How does a binder grip a strand where charged and oily side chains sit side by side? This site on the bacterial cell division protein ZapA presents acidic groups, lysines, hydrophobic residues and exposed backbone close together, so a partner must cover the nonpolar surface while compensating the polar groups for the water they lose. The binder here is a nanobody. All structures and binding effects are computed rather than measured, and they may be mistaken.

The target sequence is: MKTKVSLTINAKRYDIDVEEDFAHFLTEQMKHDFAFEGNNDLKLLLQAYVRKSLTLYEQEKQMNGLIDRLKNL

The starting nanobody is: EVQLVESGGGLVQPGGSLRLSCAASGFTISSAIMSWVRQAPGKGLEWIGRILSDGDTAYNPSLKSLVTISRDNSKNTLYLQMNSLRAEDTATYYCARSLFTIRGDPNPVRTLVYWGQGTTVTVSS

Predicted structure:
């Protein structure tokens, strides 16, 4: 089944085709980071990218800590 | 496990045609976003085209007249038909799967997550 998620940036609508099991997660993330039903400028897009990158960085630190504990079992 | 296995490469004369196959396992290609990509010796990756789960296709404009992407869902297999082959079409050809694509993206190679090993096509007289 196809799924489409849309976002308007600088007054242009972008359509993203996404596999179904990811679509709901992506939609919820976009609602947190963007004016999902409105227009978003490039600064907001940059802020969203940096925020997600920081989240990834923190998750990688937590994962490495778990791996280190498993190595010492 | 997701696996993609390309086949059908080989030596072909200029002006000839060739159909490449990509056998998929570990997922259903009718529900996936699939692409073909090639890499000529000593060159970067060149996106050829993609097919969406609904069957919609898009192609690299420079190759559009020479290639056709199709699939056989009963065989879980992706195809690339190539016509009027030239020496510059000599390359390793890969099938690949992405988990998303932005409609209208002219070069979606960065979205490709699962890759096959490639099949080599040589166009030579």
């Amino acid at each position: 089944m196809k799924t489409k998620v849309s976002l308007t940036i600088n007054a242009k609508r972008y359509d993203i085709d996404v596999e179904e099991d990811f679509a709901h997660f992506l939609t919820e993330q976009m609602k947190h980071d963007f004016a999902f039903e409105g227009n978003n400028d490039l600064k907001l897009l940059l802020q969203a990218y940096v925020r997600k990158s920081l989240t990834l960085y923190e998750q990688e630190k937590q994962m490495n800590g778990l791996i280190d504990r498993l190595k010492n079992l | 496990e997701v696996q993609l296995v390309e086949s059908g490469g080989g030596l072909v004369q200029p002006g000839g045609s060739l159909r490449l196959s990509c056998a998929a396992s570990g997922f259903t290609i009718s529900s996936a976003i699939m692409s073909w990509v090639r890499q000529a010796p000593g060159k970067g990756l060149e996106w050829i085209g993609r097919i969406l789960s609904d069957g919609d296709t898009a192609y690299n404009p420079s190759l559009k007249s020479l290639v056709t992407i199709s699939r056989d869902n009963s065989k879980n297999t992706l195809y690339l038909q190539m016509n009027s082959l030239r020496a510059e079409d000599t390359a390793t050809y890969y099938c690949a799967r992405s988990l998303f694509t932005i409609r209208g993206d002219p070069n979606p190679v960065r979205t490709l997550v699962y890759w096959g090993q490639g099949t080599t096509v040589t166009v030579s007289s």

Numbering runs sequentially along each chain and follows no antibody scheme. The nanobody's CDR3 loop pairs with the backbone of ZapA Asp15, Asp17 and Glu19, while CDR1 and CDR2 add contacts nearby. Each trial mutates the working design, the best variant so far, which is initially the starting nanobody.

What does F100W do to predicted binding? In CDR3, Phe100 rests against ZapA Ile16 and Val18. The mutation is predicted to be neutral, so phenylalanine stays. Tryptophan touches the same residues, which suggests that this hydrophobic patch accepts a larger ring but has little more to offer it.

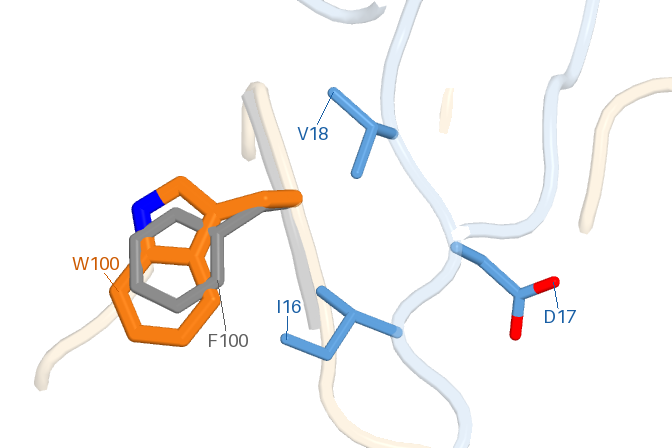
F100W is shown with ZapA Ile16, Asp17 and Val18, with the old side chain in gray, the new one in orange and target residues in blue. Dashes in these pictures mark polar contacts in a single prediction; the text follows the consensus of the predictions, so the two can differ.

How does D54E fare in CDR2, where Asp54 lies against the target's Lys2 and forms a salt bridge with it? Predicted binding is essentially unchanged, and the working design keeps aspartate. The longer glutamate gives up Lys2 and approaches the like charge of ZapA Asp17. Since this costs so little, that particular salt bridge probably contributes only modestly.

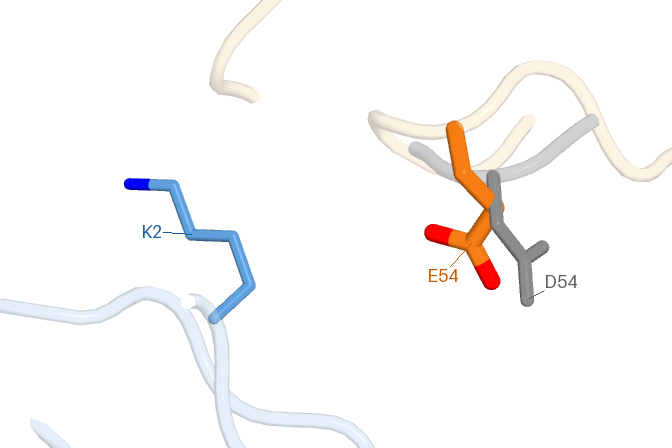
D54E is shown beside ZapA Lys2.

What happens when R103Y puts an aromatic ring in place of a CDR3 arginine? Arg103 lies against ZapA Asp15, shares a backbone hydrogen bond with it and forms a salt bridge with Asp17. The mutation is predicted to be severely damaging and is dropped. The variant cannot be placed reliably on the target, so its contacts are unknown, but losing a positive charge beside these aspartates is a plausible cause.

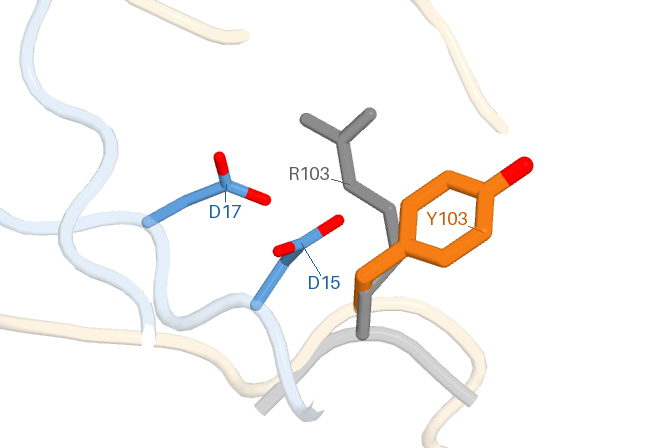
R103Y is shown with ZapA Asp15 and Asp17.

And what of R103G, which removes the side chain that meets ZapA Asp15 and Asp17? Predicted binding is weaker, and arginine remains. Again no dependable binding arrangement emerges. Glycine adds no bulk, so crowding alone is unlikely to explain both results at this position, whereas the missing arginine contacts could.

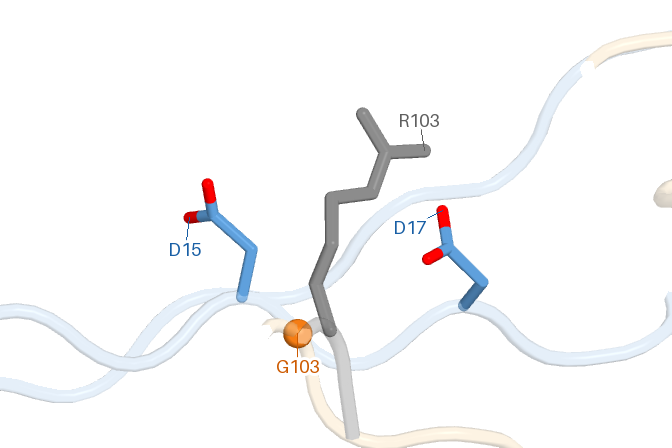
R103G is shown with ZapA Asp15 and Asp17.

Does it matter if I102V shortens a CDR3 side chain by one carbon? Ile102 sits against the target's Ile16. The mutation is predicted to be tolerated, without enough benefit to be carried forward. Valine still reaches Ile16, and the nanobody's Ile33 gains a backbone hydrogen bond to ZapA Glu19. The smaller branched side chain apparently does much the same job.

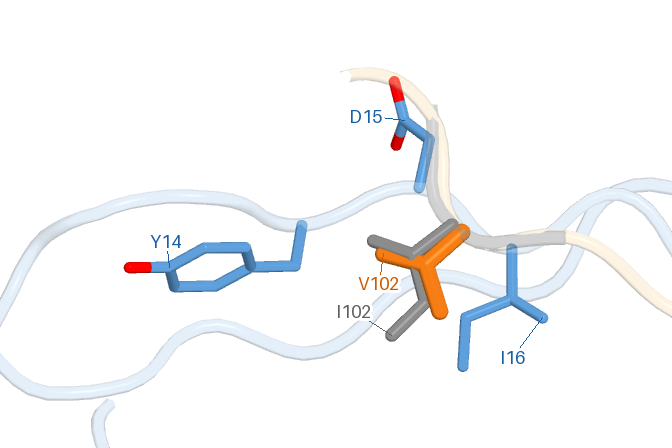
I102V is shown near ZapA Tyr14, Asp15 and Ile16.

What follows when R103E reverses the charge of the arginine that touches ZapA Asp15 and pairs with Asp17? The predicted effect is negative, so the working design is unaltered. No trustworthy complex is available to inspect, although glutamate would be expected to repel the aspartates. Tyrosine fares worse still, so charge is probably only part of the story, but every replacement tried lacks arginine's salt bridge.

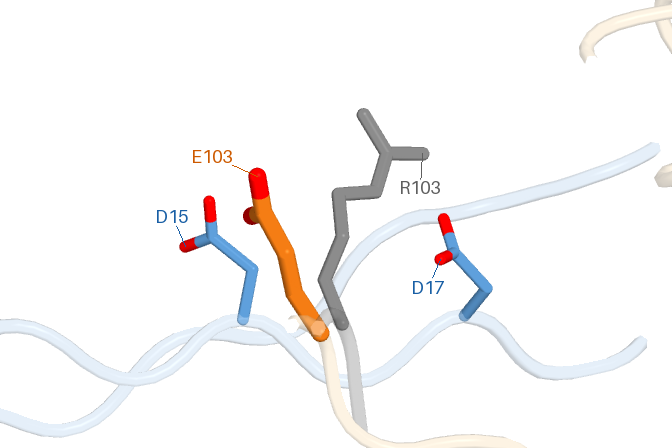
R103E is shown with ZapA Asp15 and Asp17.

How does the interface respond to R97W? Arg97, at the start of CDR3, forms a salt bridge with the target's Glu19. Predicted binding is greatly reduced, and the mutation is discarded. The variant's position on ZapA is too uncertain to assign contacts. Tryptophan cannot supply the charge pairing, and its rigid ring may also fit poorly at the base of the loop.

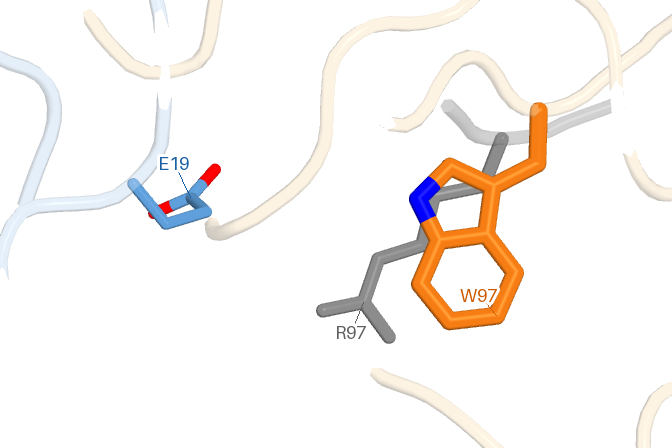
R97W is shown beside ZapA Glu19.

What is the effect of T101Y in the middle of CDR3? Thr101 rests on ZapA Asp17, and their backbones share a hydrogen bond. This mutation is predicted to be beneficial and joins the working design. Tyr101 keeps the backbone bond but loses the packing, while Ser53 in CDR2 gains a hydrogen bond to the backbone of ZapA Lys2. The benefit may therefore be indirect, arising from a shift in how the nanobody sits.

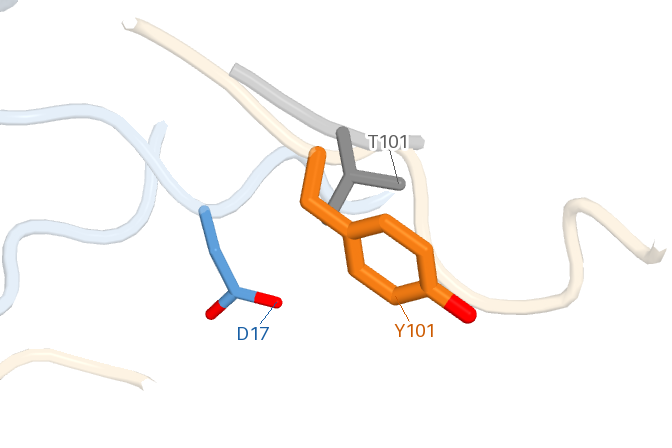
T101Y is shown beside ZapA Asp17.

With Tyr101 in place, what does I102H do at the position that contacts the target's Ile16? The predicted effect is strongly negative, and isoleucine is retained. The histidine variant has no reliably modelled fit. Given that valine is tolerated, a likely explanation is that a flat, polar ring makes a poor partner for this aliphatic surface.

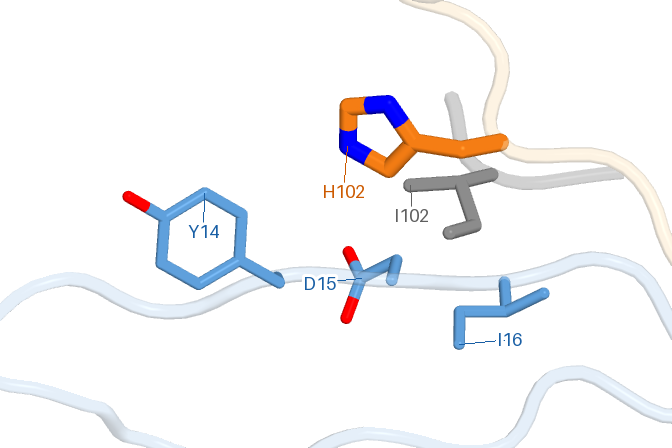
I102H is shown near ZapA Tyr14, Asp15 and Ile16.

What comes of L99D, at a CDR3 residue whose backbone bonds to that of ZapA Glu19? It is predicted to be deleterious, so leucine stays. Asp99 only grazes the target's Asp17, Val18 and Glu19. Although the nanobody's Ile102 now reaches ZapA Tyr14, its Leu52 loses Asp17, its Arg97 loses the salt bridge to Glu19, and its Phe100 loses Val18. A carboxylate among acidic neighbors probably pushes the loop out of place, disrupting even contacts made through the backbone.

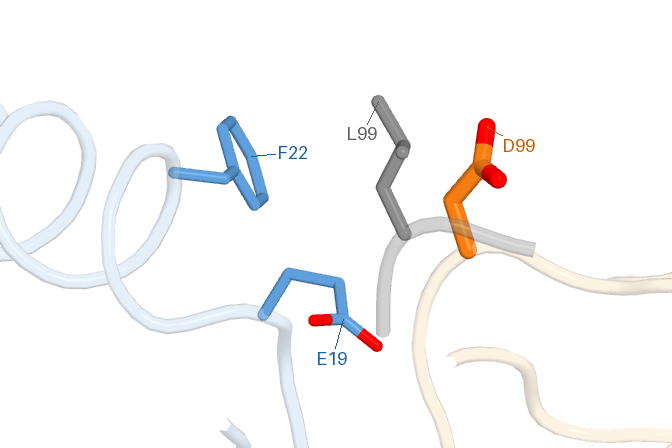
L99D is shown with ZapA Glu19 and Phe22.

How does S98G turn out, given that Ser98 in CDR3 only brushes ZapA Glu19? Predicted binding is improved, and glycine is carried forward alongside Tyr101. Gly98 makes equally little contact. Elsewhere, the nanobody's Arg103 settles against ZapA Lys4 despite their like charges, while its Ser53 and Asp54 lose their hold on Lys2. These contacts do not readily explain the gain, though glycine may let the loop adopt a more favorable shape.

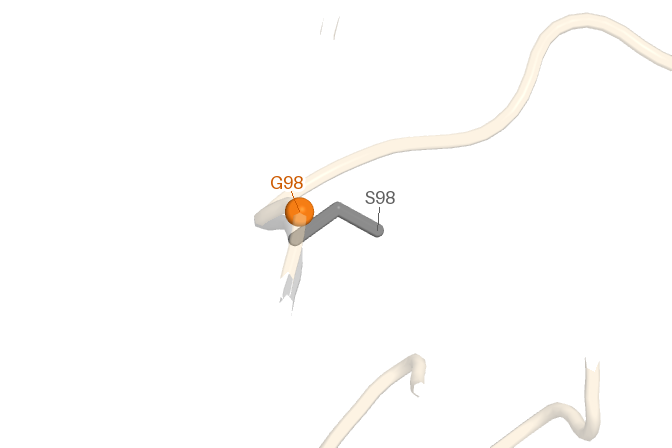
S98G is shown with no target residue close enough to be drawn.

What happens when A32E adds a charge to CDR1, where Ala32 scarcely meets the target's Glu19? Predicted binding is much weaker, and alanine is kept. Glu32 forms a salt bridge with ZapA Lys2, but the neighboring Ile33 loses contacts it has in the working design: packing against ZapA Val18 and Glu19, and a backbone hydrogen bond to Glu19. The new charge pair seems to be worth much less than the fit it disturbs.

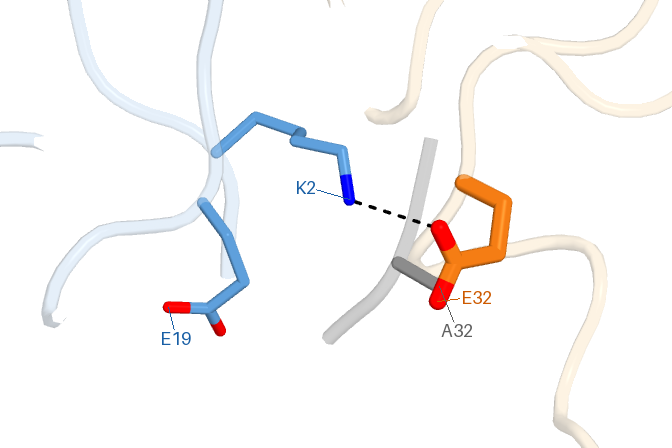
A32E is shown with ZapA Lys2 and Glu19.

What does moving a side-chain branch with L52I do? Leu52 in CDR2 leans on ZapA Asp17. The mutation is predicted to be damaging and is set aside. Ile52 still touches Asp17, but the nanobody's Ile33 loses its hydrogen bond to ZapA Glu19, and its Arg103 no longer rests on Lys4. Branching nearer the backbone may nudge the adjacent loops.

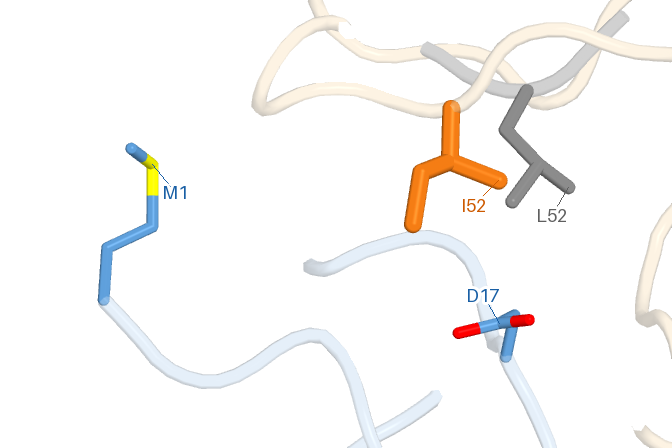
L52I is shown with ZapA Met1 and Asp17.

How does D54N fare, now that the nanobody's Asp54 has no persistent contact with the target? Predicted binding is reduced, so aspartate remains. Asn54 finds no stable partner either, and Ile33 in CDR1 loses its packing and hydrogen bond with ZapA Glu19. Local contacts offer no explanation. Because glutamate is tolerated in an earlier background, the negative charge may help even without a direct salt bridge.

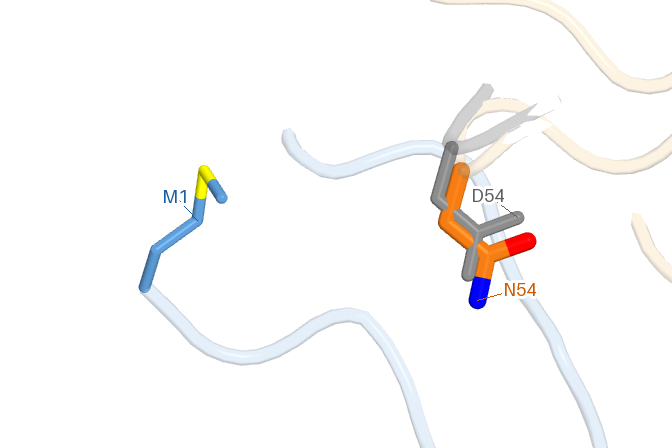
D54N is shown near ZapA Met1.

What results from I33F in CDR1? Ile33 lies across ZapA Asp17, Val18 and Glu19 and makes a backbone hydrogen bond to Glu19. The mutation is predicted to be advantageous and enters the working design. Phe33 preserves these contacts and also reaches the target's Lys2, while the nanobody's Asp54 regains its packing and salt bridge with that lysine. The broader ring plausibly spans the neighboring target strands and helps seat CDR2.

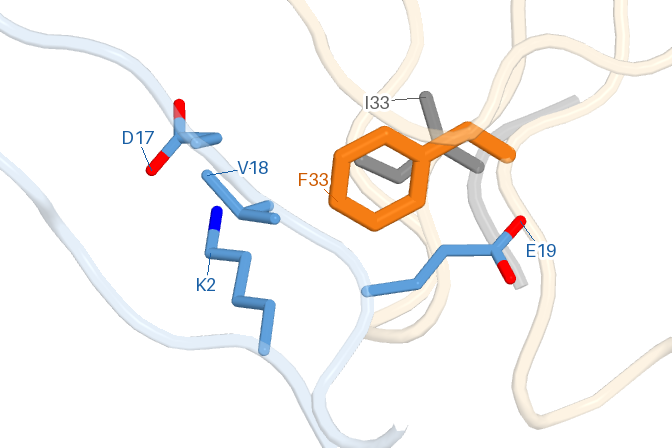
I33F is shown with ZapA Lys2, Asp17, Val18 and Glu19.

What does I102M do, placing an unbranched side chain where the nanobody's Ile102 meets ZapA Ile16? The predicted effect is negative, and isoleucine stays. Methionine still touches Ile16, so the contacts alone do not account for the loss. Together with the valine and histidine trials, this suggests a preference for nonpolar, beta-branched residues, which favor an extended backbone.

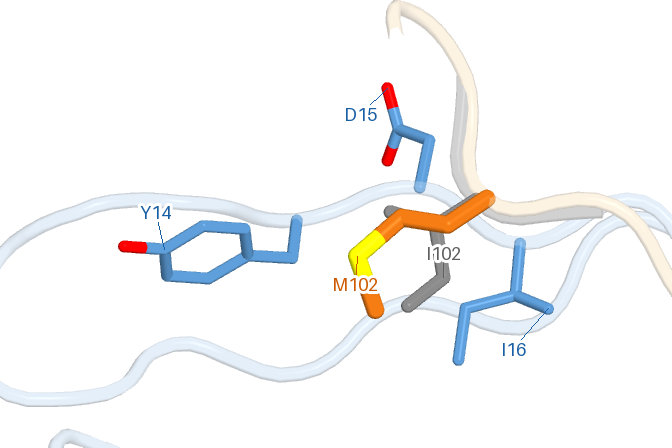
I102M is shown near ZapA Tyr14, Asp15 and Ile16.

The best design overall carries I33F+S98G+T101Y. Its predicted binding is much stronger than that of the start, and its interface is modelled with moderate confidence.

Its sequence is: EVQLVESGGGLVQPGGSLRLSCAASGFTISSAFMSWVRQAPGKGLEWIGRILSDGDTAYNPSLKSLVTISRDNSKNTLYLQMNSLRAEDTATYYCARGLFYIRGDPNPVRTLVYWGQGTTVTVSS

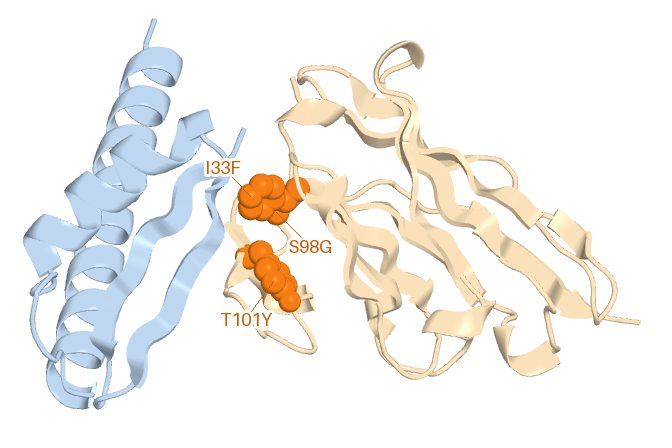
The whole final complex is shown with ZapA in pale blue, the nanobody in pale orange and the side chains that differ from the start as orange spheres.

The predictions favor a binder whose CDR3 runs along the ZapA strand, with positions 99, 101 and 103 bonding to the backbones of target Glu19, Asp17 and Asp15, respectively. Arginines at binder positions 97 and 103 flank this stretch and pair with ZapA Glu19 and Asp17. Between them, the preferred residues are glycine at 98, leucine at 99 against target Glu19 and Phe22, an aromatic at 100 over Ile16 and Val18, tyrosine at 101, and isoleucine or valine at 102 against Ile16. Outside CDR3, they favor a small residue at 32, phenylalanine at 33, leucine at 52 and an acidic residue at 54 near ZapA Lys2. They argue against replacing either arginine, placing an acid at 32 or 99, or using histidine or methionine at 102, and even against the seemingly mild L52I and D54N.